# Fitting a nanobody to the S4 domain of a tyrosine–tRNA ligase

The surface covered by this nanobody lay on the S4 RNA-binding domain of tyrosine–tRNA ligase from Mesoplasma florum. Its strands displayed isoleucine, leucine and tyrosine side chains, with a helix alongside and several lysines around the rim.

Target sequence: TSAIDAIVNVNAASSKREAREFINAKAISFNDVAVQDENMLLSEIKTIKNNKIIVKKGKKKYYLLEIK

Starting nanobody: QVQLQESGGGLVQAGGSLRLSCTTSGRTSSIAIMSWFRQAPGEEREFVGAIDWDDDFAYYADSVKGRFTISRDNAKNTFYLQMNSLKTEDTAVYYCAANKSKHGLGVEESVAYWGQGTQVTVSS

Predicted starting complex, target first:
């Protein structure tokens, strides 16, 4: 699962194109790690407790992604 | 079907502490996430922190991380926001909120129930 897919799945972006734009603008982090490559895979991210990834968009928007 | 009531707001000096409470009633077994938001005059409402109701995992906005702690007491149907090292920038109306699902949606976008808010004022 790619970073783009994850961003759309949690509704942080409405489309893959918009997700790519957010990544290119450096607006997205996963568990406090900035997403710099649109081809980044979720398997590359160290999850925190209970297989969770906290997605931050910009300064104030938060999303919870749970990998099952 | 879920009612939320905040309490514990008030006036506090910078550097001080305050604990907010949110009491839940009604069909609380449907709750997936409980969260706190805040809104200062003239600003957008912003996320403060949340707790996953299934496993008690709590997470926080960067602006409050390390200073605020969320906990709960299931026997009293209450969850808390402990606010330490308060700053004047923390002045806001604080809202508790409940989500029925944690799948595929942002925390604020999936809020099903909002409380009425409690004022916190941090003076210098």
């Amino acid at each position: 699962t790619s970073a783009i897919d994850a961003i759309v799945n949690v509704n942080a972006a409405s489309s893959k194109r918009e997700a790519r734009e957010f990544i290119n603008a450096k607006a997205i982090s996963f568990n406090d790690v900035a997403v710099q490559d649109e081809n980044m895979l979720l398997s590359e991210i160290k999850t925190i407790k209970n297989n969770k990834i906290i997605v931050k968009k910009g300064k104030k928007k938060y999303y919870l992604l749970e990998i099952k | 079907q879920v009612q939320l009531q905040e309490s514990g707001g008030g006036l506090v000096q910078a550097g001080g502490s305050l604990r907010l409470s949110c009491t839940t009633s009604g069909r609380t077994s449907s709750i997936a996430i409980m969260s706190w938001f805040r809104q200062a005059p003239g600003e957008e409402r912003e996320f403060v922190g949340a707790i996953d109701w299934d496993d008690d995992f709590a997470y926080y906005a960067d602006s409050v991380k390390g200073r605020f702690t969320i906990s709960r007491d299931n026997a009293k149907n209450t969850f808390y926001l402990q606010m330490n090292s308060l700053k004047t920038e923390d002045t806001a109306v604080y809202y508790c909120a409940a989500n029925k699902s944690k799948h595929g949606l942002g925390v604020e976008e999936s809020v099903a129930y909002w409380g009425q808010g409690t004022q916190v004022t941090v003076s210098s």

All structures and binding outcomes here came from prediction, and none was measured. Numbering runs sequentially along each chain and follows no antibody scheme. Each trial applied several swaps to the parent sequence, meaning the best design so far.

## Trial 1: F57Q, Y59V, L105I, V107W

In the binder's CDR2 loop, Phe57 rested on target Ile48, Lys49 and Lys52, and Tyr59 on target Ile54 and Leu64. In CDR3, Leu105 met target Asn11, and Val107 shared a backbone hydrogen bond with target Tyr62. Taking on the four swaps brought a predicted loss of binding.

The variant had no reliable placement and was dropped. Losing two aromatic rings may have left the target's nonpolar patch poorly covered.

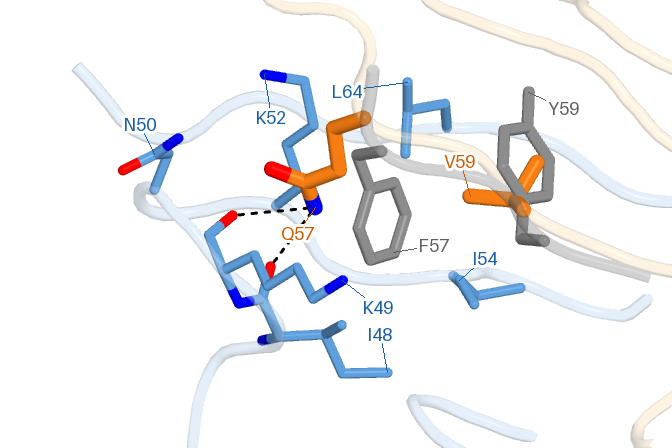
F57Q and Y59V are shown with old side chains in gray, new ones in orange, and target residues, including Ile48, Lys52, Ile54 and Leu64, in blue. Throughout, dashed lines are the polar contacts of just the one model drawn; a bond that most other predictions lack is treated as absent in the text.

## Trial 2: D54S, D56G, K102R, G104N

Binder Asp54 and Asp56 had no steady partners, Lys102 formed a salt bridge with target Glu66, and Gly104 grazed target Asn9, Val10 and Asn11. Following the swaps, the complex was predicted to be far more stable, and the variant became the parent sequence.

Arg102 kept the bridge, Asn104 brushed target Tyr62, and Ser54 and Gly56 made no lasting contact. The binder shifted, however, setting His103 against target Val10 and Leu105 against target Ile54 and the Tyr62–Leu64 strand. This reseating of CDR3 plausibly explained the gain, though no single swap could be credited.

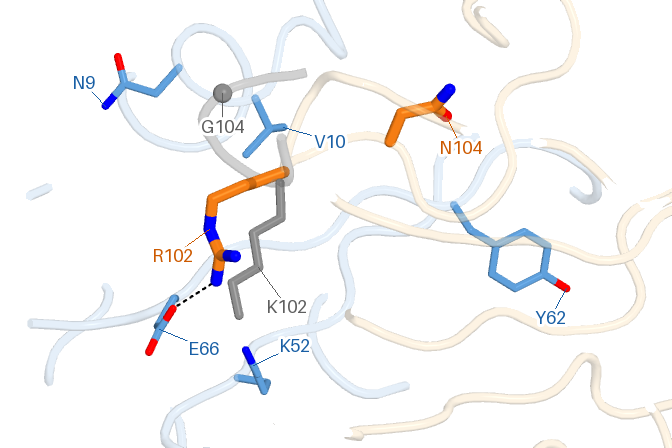
K102R and G104N are shown with target Asn9, Val10, Lys52, Tyr62 and Glu66.

## Trial 3: F57Y, R102L, L105D, E109S

Binder Phe57 lay on target Ile48, Lys52 and Ile54, and Leu105 on the Tyr62–Leu64 strand. Arg102 and Glu109 bridged to target Glu66 and Lys61, respectively. Set against the parent sequence, the variant was far inferior in computed binding and was discarded.

No dependable pose emerged. The swaps removed two salt-bridging side chains and put a carboxylate at a nonpolar contact, where shedding its water would probably be costly.

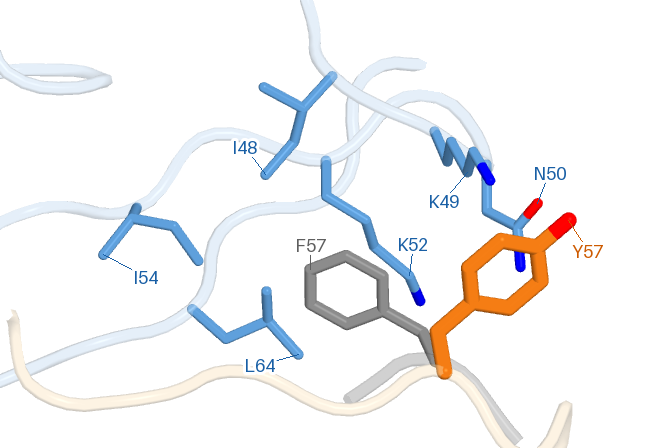
F57Y is overlaid on the parent's pose beside target Ile48, Lys52, Ile54 and Leu64.

## Trial 4: D52N, D55P, Y59F, L105V

Binder Asp52 and Asp55 both paired with target Lys52, while Tyr59 and Leu105 shared target Ile54 and Tyr62. As for these swaps, the variant was predicted to bind far more loosely, and the parent sequence stood.

In a shifted pose, both bridges to target Lys52 were gone. Phe59 retained target Ile54, but Val105 only skimmed target Val10, Tyr63 and Leu64. Lost charge pairing and valine's shorter reach may both have contributed.

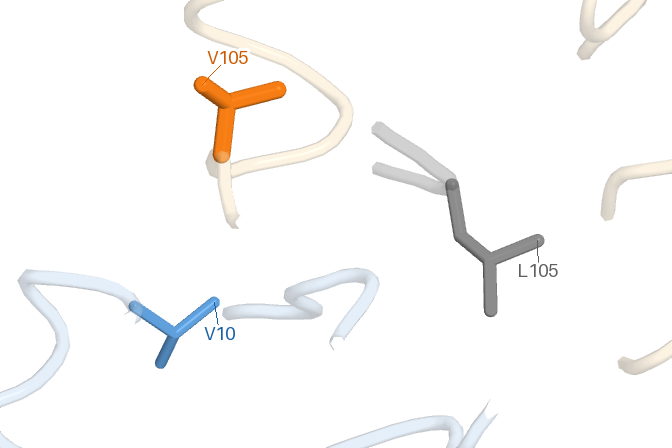
L105V is shown near target Val10, with the old binder overlaid on the new pose.

## Trial 5: L105V, E109L

Binder Leu105 packed along the target strand and bonded to the backbone of its Tyr62, while Glu109 paired with target Lys61. Adopting both swaps resulted in a modelled loss of binding, so neither was kept.

The binder moved, leaving Val105 in faint contact with target Leu64 and Leu109 without a steady partner. Leucine could not replace a salt bridge, and valine again appeared to fit poorly at 105.

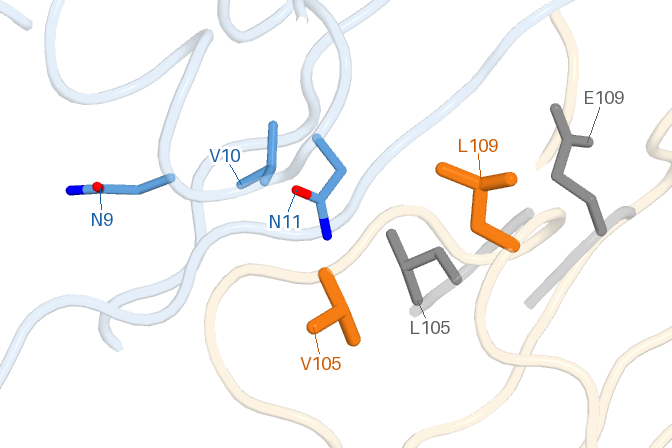
L105V and E109L are shown with target Asn9, Val10 and Asn11, the old binder overlaid on the new pose.

## Trial 6: N99S, R102K, H103Y, N104S

Binder His103 leaned on target Val10 and hydrogen-bonded to the backbone of target Leu64 through both main chain and side chain. Arg102 bridged to target Glu66, Asn104 grazed target Tyr62, and Asn99 had no steady contact. After the swaps, the computed complex was far less stable, and the variant was set aside.

Tyr103 lay on target Leu64, Leu65 and Glu66 without histidine's hydrogen bonds. Lys102 lacked the bridge, although Ser104 gained a backbone bond to target Asn11. Binder Leu105 also lost its bond to target Tyr62, suggesting that the loop's pairing with the strand had loosened.

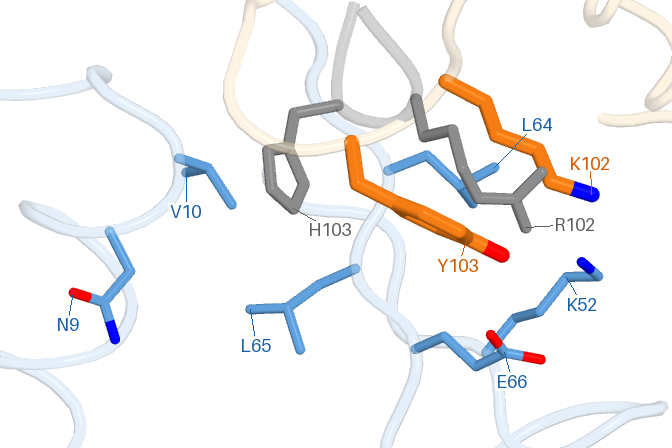
H103Y and R102K are shown with target Val10, Lys52, Leu64, Leu65 and Glu66.

## Trial 7: D52S, S110Q

Binder Asp52 formed a salt bridge with target Lys52, and Ser110 had no steady partner. Compared with the parent sequence, the variant was superior in predicted binding, and both swaps were carried forward.

Ser52 made no lasting contact, while Gln110 hydrogen-bonded to the backbone of target Asn11. Glutamine's length probably allowed that reach, and the lost bridge may have been affordable because binder Asp55 still paired with target Lys52.

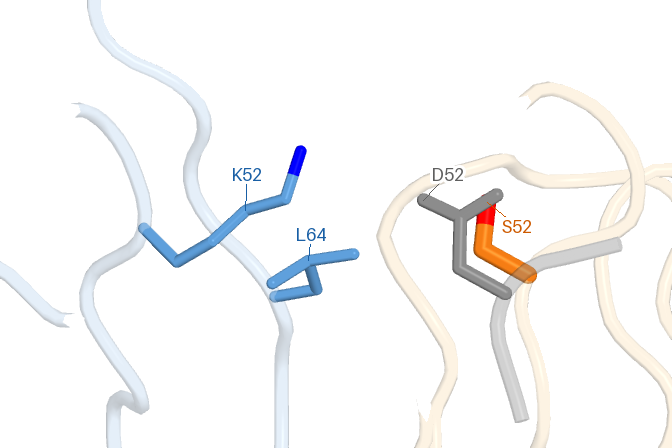
D52S is shown with target Lys52 and Leu64.

## Trial 8: H103I, L105I

Binder His103 and Leu105 were hydrogen-bonded to the target backbone at Leu64 and Tyr62, respectively. With isoleucine at both positions, the binder was expected to hold far more loosely, and the swaps were dropped.

Ile103 merely grazed target Asn9, Ile105 had no steady contact, and binder Gly106 lost its backbone bond to target Tyr62. Side chains that branch next to the backbone may have fitted poorly where the chains ran so close.

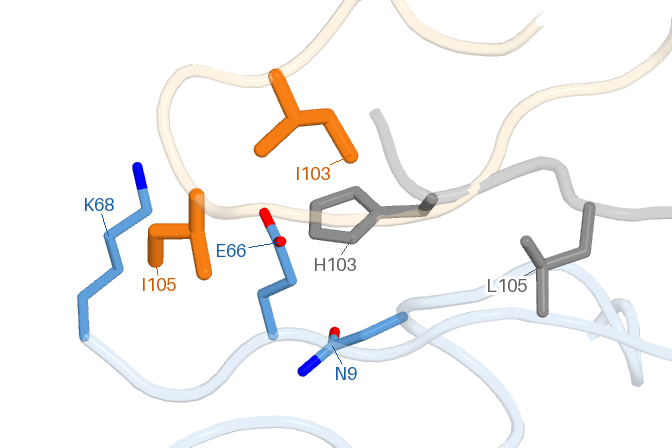
L105I and H103I are shown with target Asn9, Glu66 and Lys68, the old binder overlaid on the new pose.

## Trial 9: R102L, L105E

In this parent sequence, binder Arg102 only brushed target Leu64, whereas Leu105 sat among target Ile54, Tyr62, Tyr63 and Leu64. Taking on the pair produced a large predicted loss of binding, so the parent remained.

The pose changed, with Leu102 lightly touching target Leu64 and Glu66, and Glu105 skimming target Val10, Asn11 and Tyr63. A charged side chain probably could not occupy leucine's nonpolar seat.

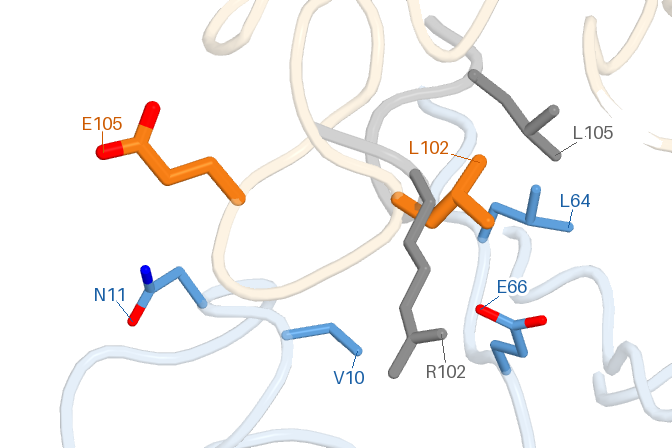
L105E and R102L are shown with target Val10, Asn11, Leu64 and Glu66, the old binder overlaid on the new pose.

## Trial 10: H103I, L105V, G106R, V107Y

Binder His103, Leu105 and Gly106 bonded to the target strand's backbone, and Val107 rested on target Lys61 and Tyr63. Following the swaps, the modelled complex was much less stable, and none was retained.

Val105 now bonded to target Leu64 and Tyr107 to target Tyr62, while Ile103 kept only a glancing contact. Arg106 lay on target Tyr63, near the like charge of target Lys61. The loop had apparently slipped by two residues into a less favorable register.

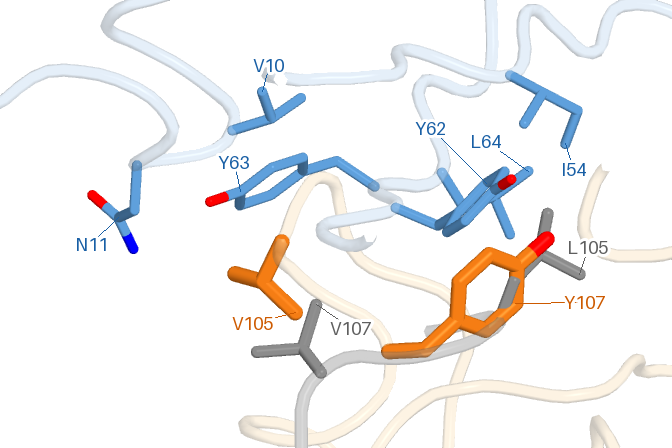
L105V and V107Y are shown with target Ile54, Tyr62, Tyr63 and Leu64, the old binder overlaid on the new pose.

## Trial 11: Y59M, G106A, V107Y, Q110V

Binder Tyr59 covered target Ile54 and Tyr62, and Val107 covered target Lys61 and Tyr63. Gly106 and Gln110 bonded to the target backbone at Tyr62 and Asn11. Against the parent sequence, predicted binding was far inferior, and the variant was discarded.

Met59 added target Leu64, Ala106 kept the backbone bond, and Tyr107 stayed on target Tyr63, but Val110 had no steady partner. The pose shifted, yet so many contacts survived that they did not readily explain the size of the loss.

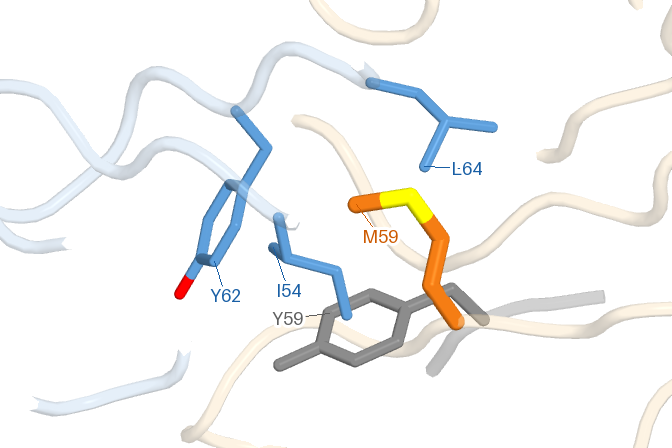
Y59M is shown with target Ile54, Tyr62 and Leu64.

## Trial 12: I33F, D55L, F57I, Y59R

Binder Ile33, in CDR1, grazed target Leu64, and Asp55 paired with target Lys52. Phe57 and Tyr59 together covered a patch including target Ile48, Ile54, Tyr62 and Leu64. With these swaps, the binder was predicted to bind much more loosely, and the parent sequence stayed.

The variant could not be placed with confidence. Likely liabilities were the missing CDR2 rings and a more positive loop facing a lysine-rich surface.

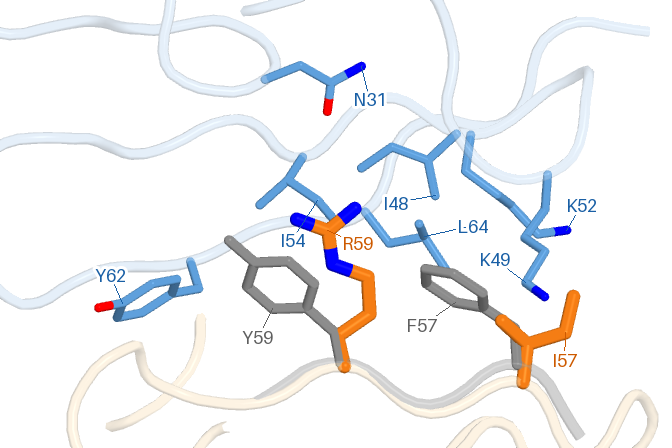
F57I and Y59R are overlaid on the parent's pose beside target Ile48, Lys52, Ile54, Tyr62 and Leu64.

## Trial 13: H103I, G106D

Binder His103 touched target Val10 and bonded to target Leu64, while Gly106 paired with the backbone of target Tyr62. Adopting the swaps caused a large computed loss of binding, and both were rejected.

There was no trustworthy pose to inspect. Isoleucine lacks a hydrogen-bonding side chain, and aspartate may have crowded the close approach that glycine allowed.

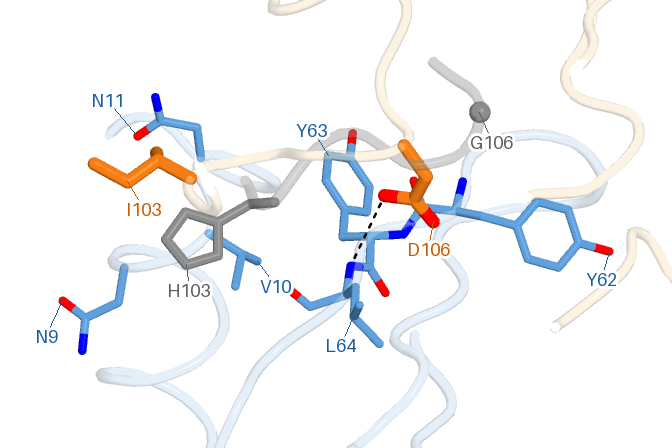
H103I and G106D are shown with target Val10, Tyr62, Tyr63 and Leu64.

## Trial 14: L105Y, G106I

Binder Leu105 and Gly106 both made backbone hydrogen bonds with target Tyr62. After the swaps, the complex was predicted to be far less stable, leaving the parent sequence in place.

Both bonds vanished as the binder moved. Tyr105 settled on the target helix at Asn9 and Val10, and Ile106 only skimmed the strand. The added bulk probably prevented the original fit.

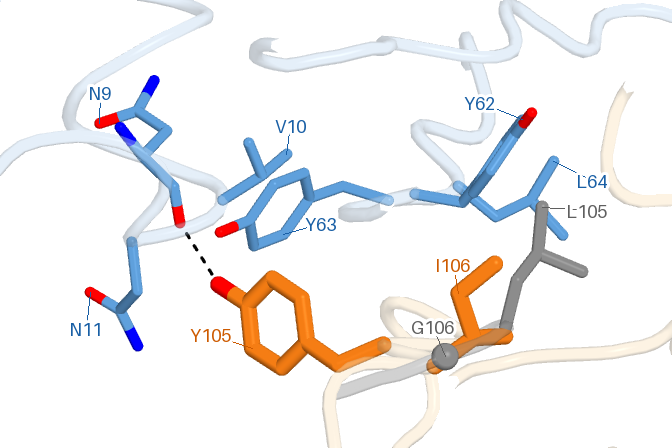
L105Y and G106I are shown with target Asn9, Val10, Tyr62 and Tyr63, the old binder overlaid on the new pose.

## Trial 15: D55Q, R102Y, H103F, G106M

Binder Asp55 bridged to target Lys52, Arg102 brushed target Leu64, and His103 and Gly106 bonded to the target strand. Beside the parent sequence, the variant's modelled binding was far inferior, and it was dropped.

Its placement was too uncertain to assign contacts. Neutralizing Asp55, removing histidine's polar atoms and enlarging Gly106 could each have contributed.

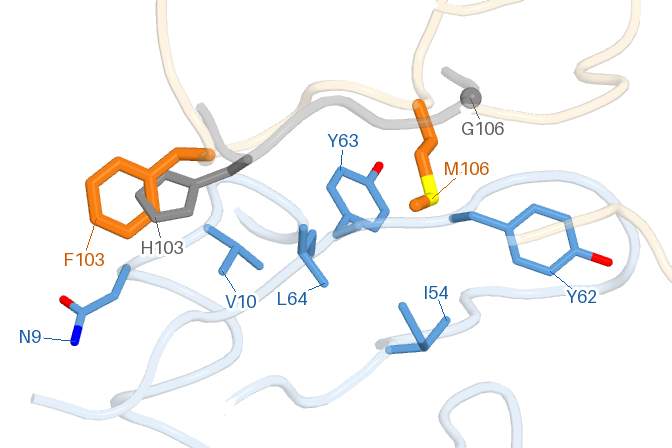
H103F and G106M are shown with target Val10, Ile54, Tyr62, Tyr63 and Leu64.

## Trial 16: F57L, Y59F

Binder Phe57 spanned target Ile48, Lys49, Lys52, Ile54 and Leu64, while Tyr59 met target Ile54 and Tyr62. As for this pair, binding was predicted to be far looser, and neither swap was kept.

Leu57 reached only target Lys49. Phe59 left target Tyr62 and lay on target Ile48, Ile54 and Leu64, and binder Gln110 lost its hydrogen bond. Leucine probably could not match the ring's breadth, though the missing tyrosine hydroxyl may also have mattered.

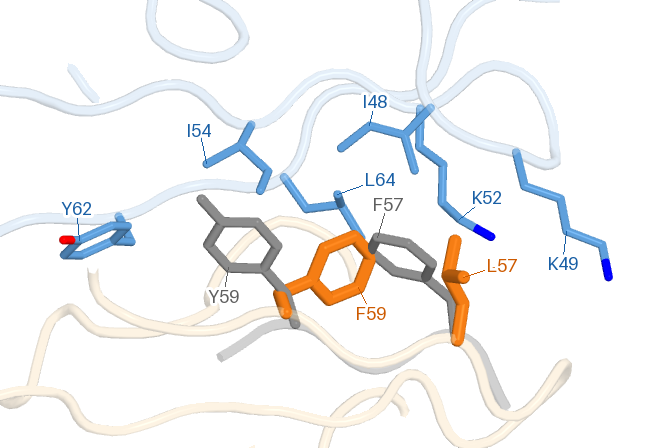
F57L and Y59F are shown with target Ile48, Lys49, Ile54, Tyr62 and Leu64.

## Trial 17: R102K, H103N, N104H, L105F

Binder Arg102 and Asn104 lightly touched target Leu64 and Tyr62, respectively, while His103 and Leu105 bonded to the same strand. Taking on these swaps gave a large predicted loss of binding, so the parent sequence was retained.

Asn103 reproduced histidine's contacts, Lys102 bridged to target Glu66, and His104 engaged target Val10 and Tyr63. Phe105 kept leucine's partners except target Tyr63, and binder Gln110 lost its bond to target Asn11. These modest differences left so large a drop unexplained.

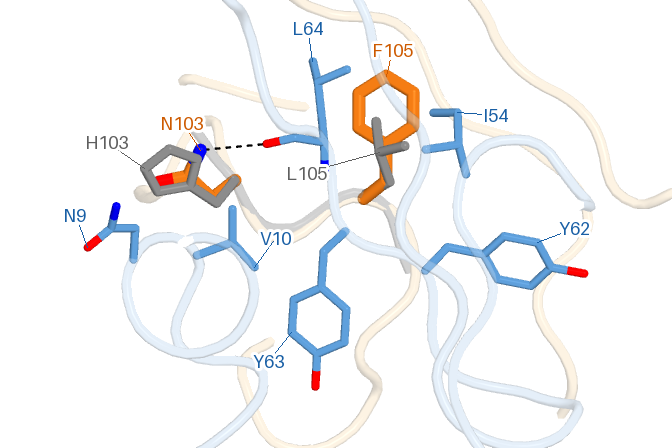
L105F and H103N are shown with target Val10, Ile54, Tyr62, Tyr63 and Leu64.

## The resulting design

The best design came from trial 7 and carried D52S, D54S, D56G, K102R, G104N and S110Q. Its predicted binding was far better than that of the starting nanobody, with moderate confidence in the modelled interface.

Final sequence: QVQLQESGGGLVQAGGSLRLSCTTSGRTSSIAIMSWFRQAPGEEREFVGAISWSDGFAYYADSVKGRFTISRDNAKNTFYLQMNSLKTEDTAVYYCAANKSRHNLGVEEQVAYWGQGTQVTVSS

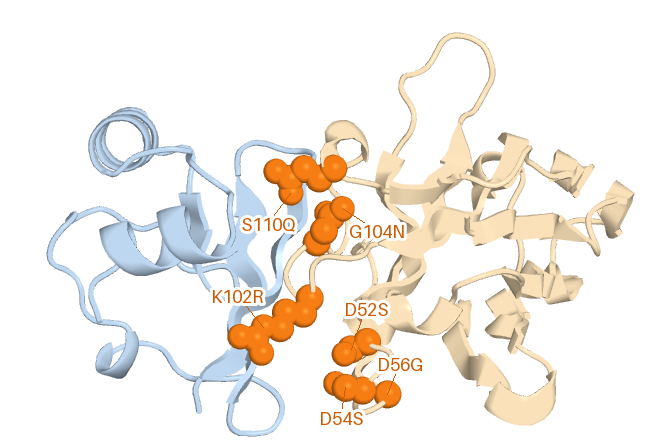
The whole final complex is shown with the target in pale blue, the binder in pale orange, and side chains that differ from the start as orange spheres.

## What this target wants from a binder

Because swaps always came in groups, preferences at single positions remained inferences. The predictions favored a CDR3 lying backbone to backbone along target Tyr62–Leu64. On the binder, that meant a hydrogen-bonding histidine at 103, a nonpolar leucine at 105, glycine at 106 and a compact valine at 107, with glutamine at 110 reaching target Asn11.

They also favored aromatic cover for the target's nonpolar patch, supplied by binder Phe57 and Tyr59, with framework Phe47 on target Tyr62. Around the rim, acidic binder residues Glu44, Asp55 and Glu109 met target Lys60, Lys52 and Lys61, respectively.

The predictions disfavored variants with charged, β-branched or aromatic residues at binder position 105, added bulk at 106, or replacements for His103 or the CDR2 rings. Even conservative combinations fared poorly, which suggested that this surface called for closely matched shape as well as suitable chemistry.